A binder for this site on a RelE/ParE family toxin from Acidobacteriota had to solve a mixed chemical problem. Leucine, isoleucine and aromatic side chains offered nonpolar surface, but lay among glutamates and arginines whose charges are costly to strip of water. The binder was an antibody Fv, numbered here sequentially along each chain. Nothing was tested at the bench, so all structures and effects on binding are computed.

Target sequence: MRRLFLLTPEAKSDLEQILLDIAEDSPDTAERLRQEFYEGLQSLGRLPGIGHYHDELLSRKYRFWNFYSYVVAYVWEARPIQVISVVHGARDLAVFFNLRVGQDT

Starting Fv: VH: EVQLVESGGGLVQPGGSLRLSCAASGFTLRFAFNSWVRQAPGKGLEWVATIIIFSGNTYYLDSVKGRFTISRDSSKNTLYLQMNSLRAEDTAVYYCAPLPFKDDDYWGQGTLVTVSS VL: DIQMTQSPSSLSASVGDRVTITCKASQNISQNLAWYQQKPGKAPKTLIYLANSLETGVPSRFSGSGSGTDFTLTISSLQPEDFATYFCLQTESFPFTFGQGTKVEIK

Predicted complex (target, then binder):
């Protein structure tokens, strides 16, 4: 059947901004990356345990999956899994995730 | 047509080395669950190693850590398992099992590794 | 590491029988469990993922149930092509681990 993941509105906004920035330089790369990301999330939803914990960032309700240089956080026991963010790994992740999770509650 | 073909198995003496290959056709090896699974003759299945392609993170069965290296060459659409310091207990059929796209399940046919004097 | 204990190790059954195979995990794995079928000389084939989701093309006589530590694979009416060895796999965390297998034989 169907889609094994959902993106929160905030995560969808994260992804859309990333893809717009990339499309400014290469629309073909942005489209390929969008497809790879959705395929990757479908696989992640099938095997949520391949993400790992970062106890220093968020509780164990959440797992983290790396997609290129981006960090994807998701609620791993949700069915479908719920992606809460897509953020570049160079950012201050502790600050980012504390703000994001506080907003989503 | 989607296919996975393992190769590189054979007979090798203890302490020797082999490099296994898993070539994909009909789809691109990518995503999260590119794995080697082995089965000793007449025994059950044992997970050996996984590489997470987009991050490069690797994970290994404890008994093979330091001896085996999983890697991928995206330009050749091929998954590798470099096996060094082989032992008799490594004797098995080795399967390549990437995470399937959509709900399809793709396993190769396996390649036999025999470690014997 | 998470240990998977599968039972029984083997069973004999007749065509038409209801067959039940169980796996116990040594710790909570939620629904991160898959079931595989393997026929002699063949690669394994996925039957069920996420404990109870049927893989595409797998007959509806197969079903999975359970969450946490106790999981069951059920074949509601055994067919001749179902004589095989069945494995569970936990995918909660690395290292991923298989159960030891259950051989289903013709009676």
């Amino acid at each position: 059947m169907r889609r094994l993941f959902l993106l929160t509105p905030e995560a969808k906004s994260d992804l859309e901004q990333i893809l717009l920035d990339i499309a400014e330089d290469s629309p073909d790369t942005a489209e390929r990356l969008r497809q790879e990301f959705y395929e990757g999330l479908q696989s992640l939803g099938r095997l949520p345990g391949i993400g790992h914990y970062h106890d220093e960032l968020l509780s164990r309700k959440y797992r983290f999956w790396n997609f290129y240089s981006y960090v994807v956080a998701y609620v791993w026991e949700a069915r479908p899994i719920q992606v809460i963010s897509v953020v570049h790994g160079a950012r201050d992740l502790a600050v980012f995730f504390n703000l994001r999770v506080g907003q989503d509650t | 047509e989607v296919q996975l073909v393992e190769s590189g198995g054979g007979l090798v003496q203890p302490g020797g080395s082999l490099r296994l290959s898993c070539a994909a056709s009909g789809f691109t090896l990518r995503f999260a669950f590119n794995s080697w699974v082995r089965q000793a003759p007449g025994k059950g299945l044992e997970w050996v190693a996984t590489i997470i392609i987009f991050s490069g993170n690797t994970y290994y069965l404890d008994s093979v850590k330091g001896r085996f290296t999983i890697s991928r060459d995206s330009s050749k659409n091929t998954l590798y398992l470099q096996m060094n310091s082989l032992r008799a207990e490594d004797t098995a059929v080795y399967y390549c099992a990437p995470l399937p796209f959509k709900d399809d399940d793709y396993w190769g046919q396996g390649t036999l590794v025999t470690v014997s004097s | 590491d998470i240990q998977m204990t599968q039972s029984p190790s083997s069973l004999s059954a007749s065509v038409g029988d209801r067959v039940t195979i169980t796996c116990k995990a040594s710790q909570n794995i939620s629904q991160n469990l898959a079931w595989y079928q393997q026929k002699p000389g063949k690669a394994p084939k996925t039957l069920i993922y996420l404990a109870n989701s049927l893989e595409t093309g797998v007959p509806s006589r197969f079903s999975g149930s359970g969450s946490g530590t106790d999981f069951t694979l059920t074949i509601s009416s055994l067919q001749p092509e179902d004589f095989a060895t069945y494995f569970c796999l936990q995918t909660e965390s690395f290292p991923f681990t298989f159960g030891q297998g259950t051989k289903v034989e013709i009676k």

The starting design served as the reference until a variant improved on it and took its place.

The first round combined heavy-chain F54G/S55R with light-chain S30G. Phe54 had packed against the target's Trp65, Phe67 and Tyr68, Ser55 against Asn66, and Ser30 against Trp76 while hydrogen-bonding to Glu77. The predicted effect was much weaker binding. No reliable pose emerged. Two glycines removed packing surface and may have loosened their loops, though no single swap could be blamed.

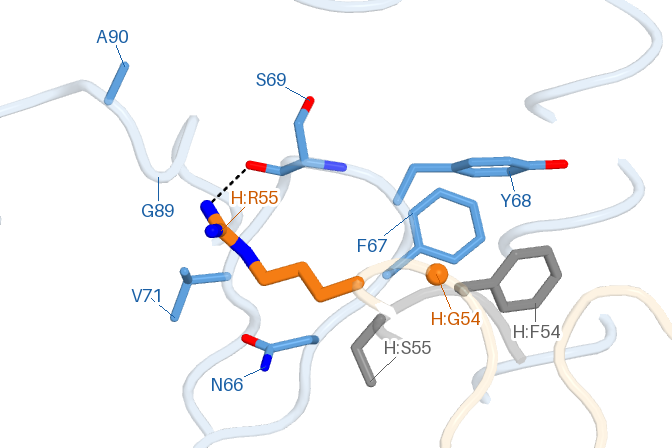
Heavy-chain F54G/S55R near target Asn66, Phe67 and Tyr68, with old side chains gray, new ones orange and target residues blue. Only one of the repeated predictions is pictured each time, with dashes for its possible hydrogen bonds; the text follows the consensus of the predictions, so the two can differ.

The second round joined heavy-chain D103Q to light-chain Q31W/L50D. Asp103 had formed a salt bridge with the target's Arg46, Gln31 had grazed Arg79, and Leu50 had rested on Arg46, Pro48 and Arg79. Predicted binding was sharply reduced. The complex could not be modelled with confidence, but losing an ion pair while placing a carboxylate against proline was a plausible cause.

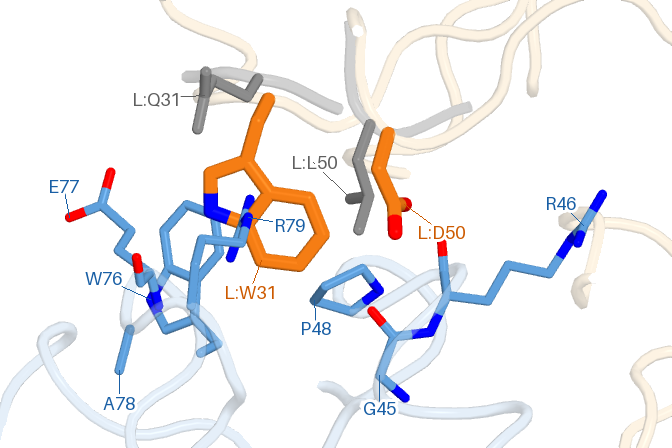
Light-chain Q31W/L50D, overlaid on the earlier pose, with target Arg46, Pro48 and Arg79.

Heavy-chain F33L/F54I/P100R followed. Phe33 had covered the target's Leu47 and Ile50, Phe54 its aromatic patch around Phe67, and Pro100 had brushed Ser43 and Arg46. Computed binding fell steeply. Again the pose was uncertain; a long, cationic Arg100 may have fitted poorly beside Arg46, just as two aromatic rings were removed.

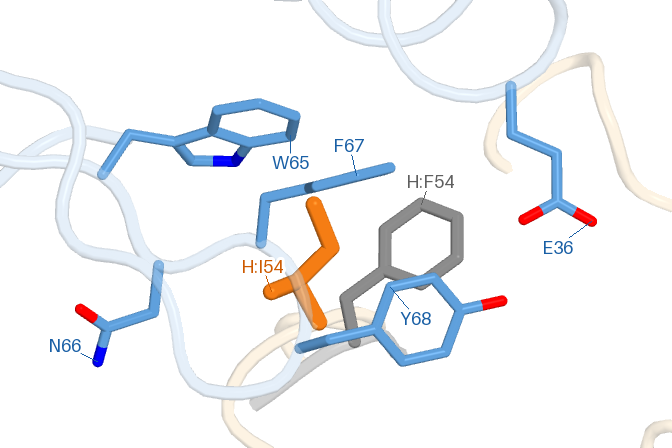
Heavy-chain F54I, overlaid on the earlier pose, with target Trp65, Phe67 and Tyr68.

The fourth round tested light-chain E92V alone. Glu92 had packed on the target's Trp76 and held Arg63 through both a salt bridge and a backbone hydrogen bond. The variant's predicted binding surpassed that of the reference, which it replaced. Val92 kept the backbone bond and the packing, while heavy-chain Arg30 and Ile52 gained contacts with Glu36 and Ile50, respectively. A nonpolar neighbor for the indole was apparently worth more than the salt bridge, which may not have repaid the cost of desolvating glutamate.

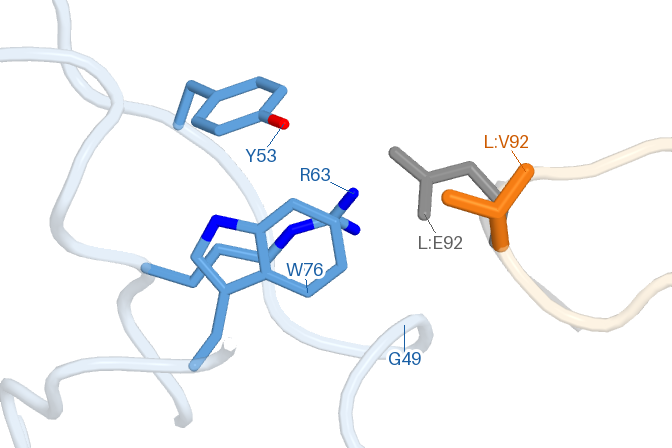
Light-chain E92V with target Arg63 and Trp76.

Light-chain N52P replaced an asparagine that had hydrogen-bonded to the target's Arg79. This binder was modelled as roughly matching the reference, and was set aside. Pro52 made no lasting contact, and light-chain Gln31 and Leu50 also lost their bonds to Arg79. Water could probably substitute for these neutral partners.

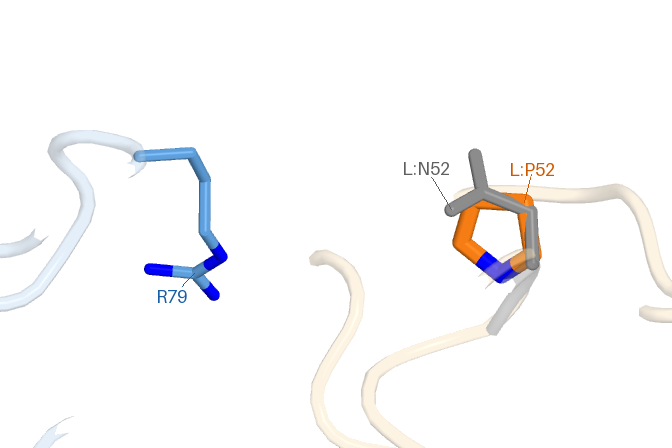
Light-chain N52P with target Arg79.

In the sixth round, heavy-chain F54N exchanged the ring lying on the target's Trp65, Phe67 and Tyr68 for an amide. The expected effect was weaker binding. Asn54 only skimmed those residues, suggesting that a small polar group could not replace hydrophobic coverage of the patch.

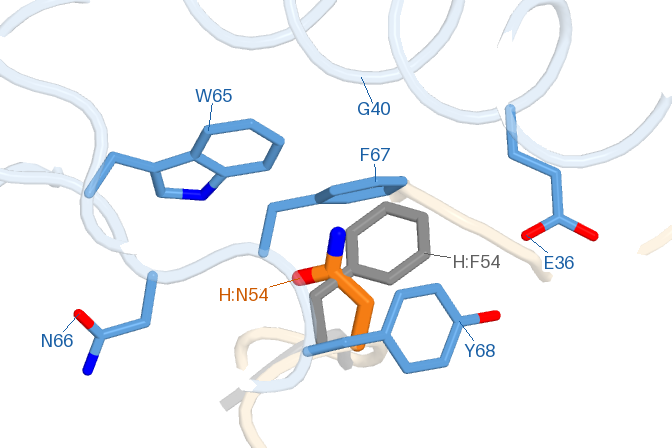
Heavy-chain F54N with target Trp65, Phe67 and Tyr68.

The seventh round paired heavy-chain F31W with light-chain Q31D. Phe31 had leaned on the target's Glu39, and Gln31 had hydrogen-bonded to Arg79. Predicted binding improved, and the pair entered the reference. Trp31 reached Glu36 as well and hydrogen-bonded to Glu39, while Asp31 formed a salt bridge with Arg79. Light-chain Leu50, Asn52 and Ser53 gave up their bonds to Arg79, and Ser53 found Arg2. Both swaps offered a complementary partner to a charged residue, so either could have supplied the gain.

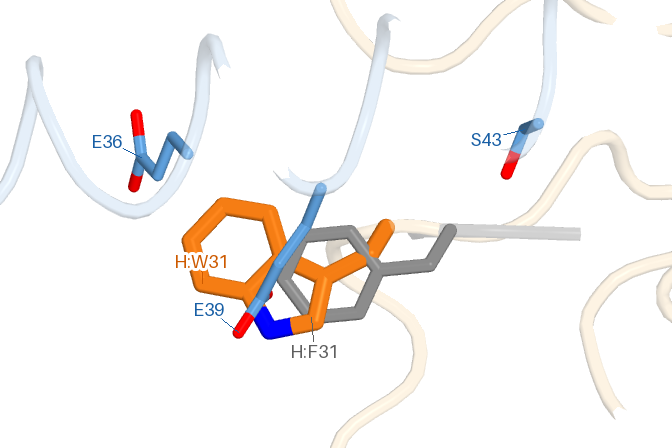
Heavy-chain F31W with target Glu36 and Glu39.

Next came heavy-chain F33Y with light-chain V92I/F96L. In the reference, Phe33 touched the target's Ser43, Ile50 and Trp65, Val92 met Arg63 and Trp76, and Phe96 lay on Ile50. Modelled binding went down. Tyr33 hydrogen-bonded to Trp65, but Ile92 lacked the backbone bond to Arg63 and Leu96 fell away from the target. Those losses may have outweighed the new bond, although the swaps were not separated.

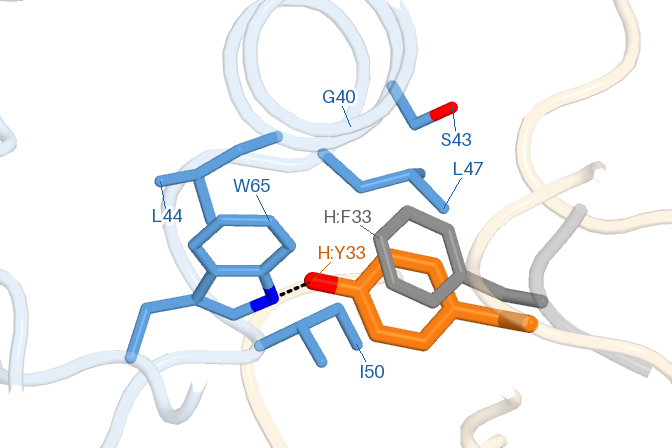
Heavy-chain F33Y with target Ser43, Leu47, Ile50 and Trp65.

The ninth round combined heavy-chain W31N/P100A with light-chain N32L. Trp31 had engaged the target's Glu36 and Glu39, Pro100 had packed on Leu47, and Asn32 had only loosely approached Pro48, Gly49, Trp76 and Arg79. Computed binding exceeded that of the reference, and all three swaps were carried forward. Asn31 retained a hydrogen bond to Glu39, it and Ala100 made backbone hydrogen bonds to Ser43, and Leu32 packed on Pro48 and Trp76. Heavy-chain Phe33 also reached Leu44. Smaller side chains may have let the heavy-chain loops settle against the helix while leucine filled a nonpolar gap, but the credit remained shared.

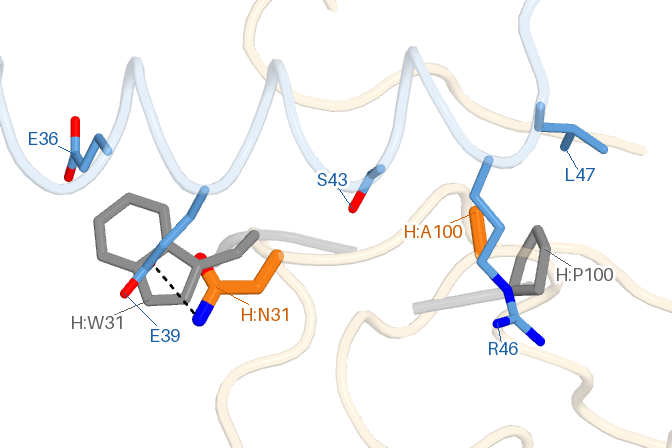
Heavy-chain W31N/P100A with target Glu39, Ser43 and Leu47.

Light-chain Y49Q/F96W altered the framework tyrosine lying against the target's Arg46 and the phenylalanine on Ile50. The resulting binder was predicted to perform about as well as the reference and was not retained. Gln49 hydrogen-bonded to Arg46 and Trp96 stayed on Ile50, although light-chain Phe94 lost that contact. One set of interactions seemed to have been traded for an equivalent one.

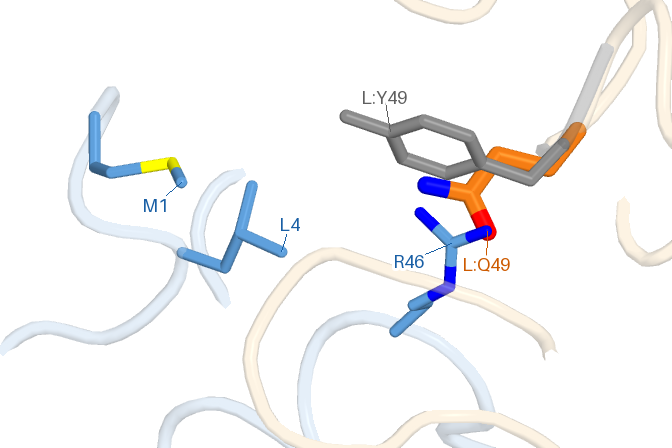
Light-chain Y49Q with target Arg46.

The eleventh round brought together heavy-chain R30S/F54Y and light-chain T91V. Arg30 had formed a salt bridge with the target's Glu36, Phe54 had spanned Glu36 and the aromatic patch, and Thr91 had touched Leu47. The likely effect, by prediction, was weaker binding. Tyr54 added a hydrogen bond to the Glu36 backbone and Val91 stayed on Leu47, but Ser30 merely grazed Ser43, and heavy-chain Asn31 lost its hold on Glu39 and Ser43. The missing salt bridge was a reasonable but unproven explanation.

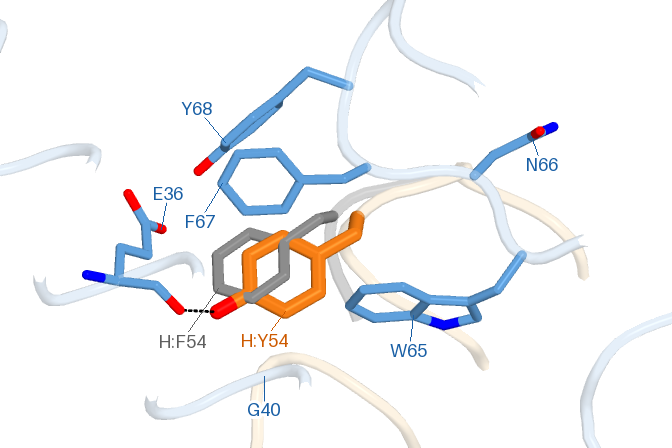
Heavy-chain F54Y with target Glu36, Trp65, Phe67 and Tyr68.

Heavy-chain N31R then replaced the asparagine bonded to the target's Glu39 and Ser43. Predicted binding was essentially unchanged, and the reference stood. Despite the nearby glutamates, Arg31 found no stable partner, and light-chain Phe96 slipped off Ile50. The contacts did not explain this tolerance, which cautioned against treating the bonds of Asn31 as essential.

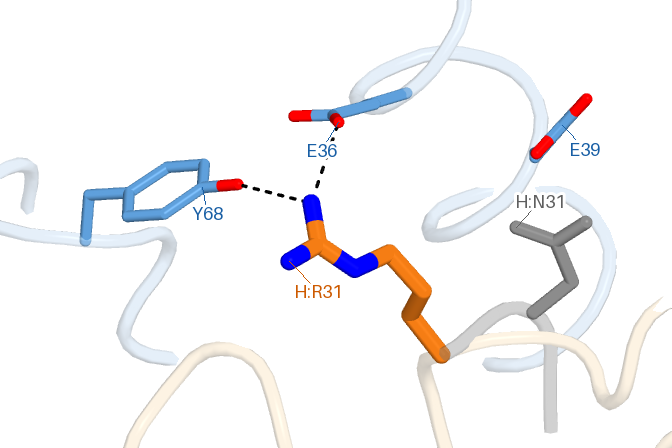
Heavy-chain N31R with target Glu36 and Glu39.

In the thirteenth round, heavy-chain F54L/N57D changed the ring on the target's aromatic patch and an asparagine at the fringe of Asn66. Computed binding stayed put, so neither swap was adopted. Leu54 packed on Glu36, Phe67 and Tyr68, without the Trp65 contact or the backbone bond to Tyr68, and Asp57 remained peripheral. Leucine, similar in shape to asparagine but nonpolar, apparently covered enough of the patch.

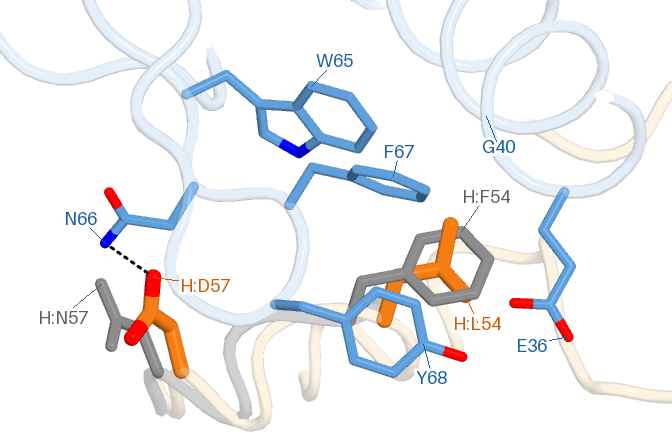
Heavy-chain F54L/N57D with target Asn66, Phe67 and Tyr68.

Heavy-chain F101M was tried with light-chain T91S. Phe101 by then had only slight contact with the target's Arg46, while Thr91 packed on Leu47. The variant's modelled binding resembled that of the reference, which was kept. Met101 made a backbone hydrogen bond to Arg46 and heavy-chain Arg30 gained a salt bridge to Glu39, whereas Ser91, a methyl group smaller, scarcely reached Leu47. Small gains and losses may have cancelled.

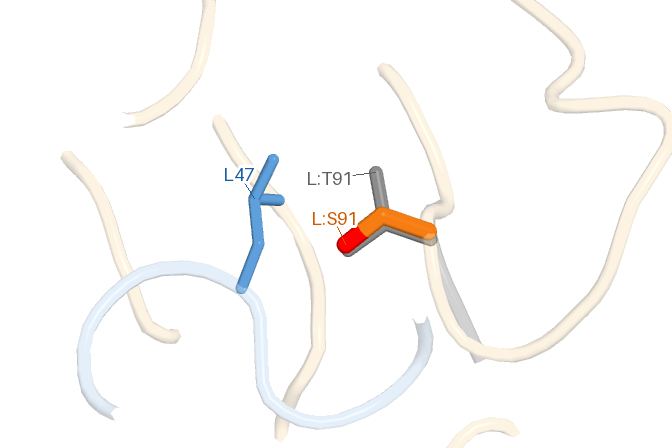
Light-chain T91S with target Leu47.

The fifteenth round revisited heavy-chain F54I on its own, replacing the ring that contacted the target's Glu36, Trp65, Phe67 and Tyr68. This binder was predicted to match the reference and did not displace it. Ile54 preserved the packing on the aromatic residues and the backbone bond to Tyr68. Hydrophobic bulk thus seemed to matter more than aromaticity, and the third round's decline more probably arose from its other swaps, although the background had since changed.

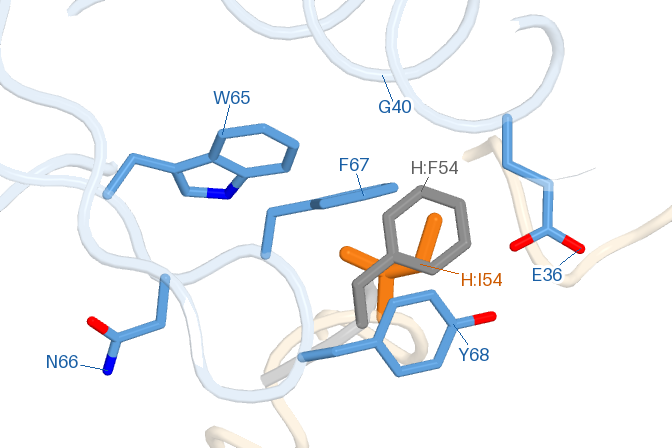
Heavy-chain F54I with target Trp65, Phe67 and Tyr68.

Heavy-chain F33W/K102Q altered the ring covering the target's Ser43, Leu44, Leu47 and Ile50, and a lysine resting on Gln42. The expected binding was neither stronger nor weaker, leaving the reference in place. Trp33 kept that packing, reached Trp65 and hydrogen-bonded to the Ser43 backbone, while Gln102 only brushed Arg46. There was apparently room for a larger ring, but the pair brought no net benefit.

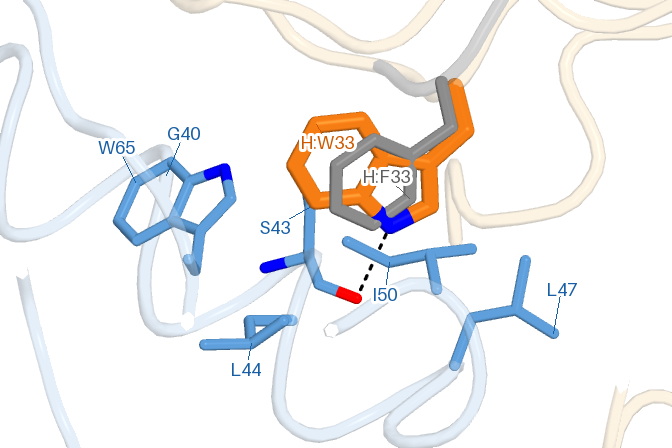
Heavy-chain F33W with target Ser43, Leu44, Leu47, Ile50 and Trp65.

The seventeenth round combined heavy-chain A100F with light-chain L32W/Y49F. Ala100 had sat against the target's Ser43 and Leu47, Leu32 against Pro48 and Trp76, and Tyr49 against Arg46. Predicted binding was greatly reduced. No dependable pose was found, so crowding by the large rings at positions 100 and 32 could only be suspected.

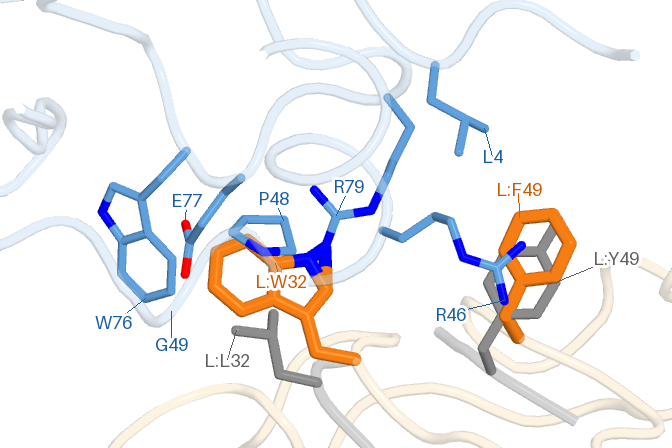
Light-chain L32W/Y49F with target Arg46, Pro48 and Trp76.

Heavy-chain I52V was then joined to light-chain L50M/F96T. Ile52 and Phe96 had both packed on the target's Ile50, and Leu50 on Pro48 and Arg79. Modelled binding dropped heavily. Val52 and Thr96 no longer reached Ile50, and Met50 kept Arg79 but lost Pro48. Since the Phe96 contact had lapsed in other rounds without penalty, the simultaneous loss of nonpolar packing at several points was the likelier cause.

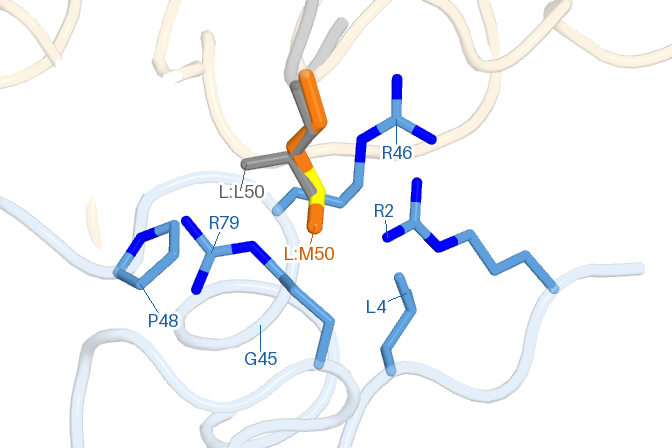
Light-chain L50M with target Pro48 and Arg79.

The best design overall was therefore that of the ninth round, which differed from the start by heavy-chain F31N/P100A and light-chain Q31D/N32L/E92V. It had a confidently modelled interface and was predicted to bind far better than the starting Fv.

Final Fv: VH: EVQLVESGGGLVQPGGSLRLSCAASGFTLRNAFNSWVRQAPGKGLEWVATIIIFSGNTYYLDSVKGRFTISRDSSKNTLYLQMNSLRAEDTAVYYCAPLAFKDDDYWGQGTLVTVSS VL: DIQMTQSPSSLSASVGDRVTITCKASQNISDLLAWYQQKPGKAPKTLIYLANSLETGVPSRFSGSGSGTDFTLTISSLQPEDFATYFCLQTVSFPFTFGQGTKVEIK

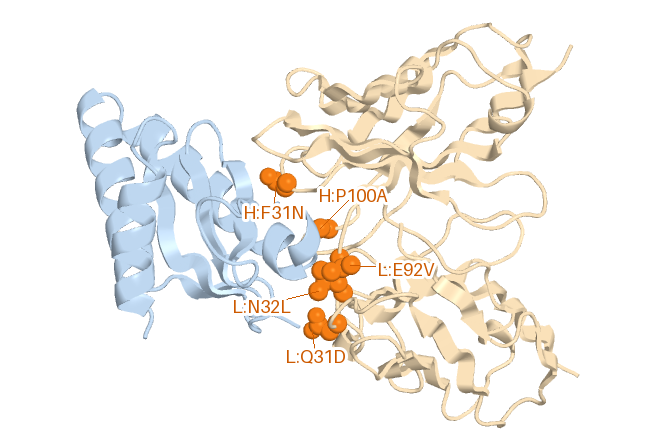
The whole final complex, with the target pale blue, the binder pale orange and side chains that differ from the start as orange spheres.

Taken together, the predictions favored close nonpolar packing flanked by complementary charges. The target's Leu44, Leu47 and Ile50 were well served by an aromatic ring at heavy-chain 33, supported by heavy-chain Ile52 and light-chain Phe94 and Phe96. The patch of Trp65, Phe67 and Tyr68 called for a sizeable hydrophobe at heavy-chain 54, whether phenylalanine, isoleucine or leucine. Pro48 and Trp76 suited medium aliphatic residues, namely light-chain Leu32, Leu50 and Val92, with valine preferred even over a glutamate paired with Arg63. A compact residue at heavy-chain 100 fitted against Ser43. The favored design also paired heavy-chain Arg30 with Glu36, light-chain Asp31 with Arg79 and light-chain Glu55 with Arg46, whereas heavy-chain 31 and light-chain 52 tolerated the loss of their hydrogen bonds. The clearest thing to avoid was a small polar residue at heavy-chain 54. On the weaker evidence of combined swaps, the predictions also disfavored bulk at heavy-chain 100 or light-chain 32, replacement of light-chain Leu50, and shrinking several of the side chains around Ile50 at once.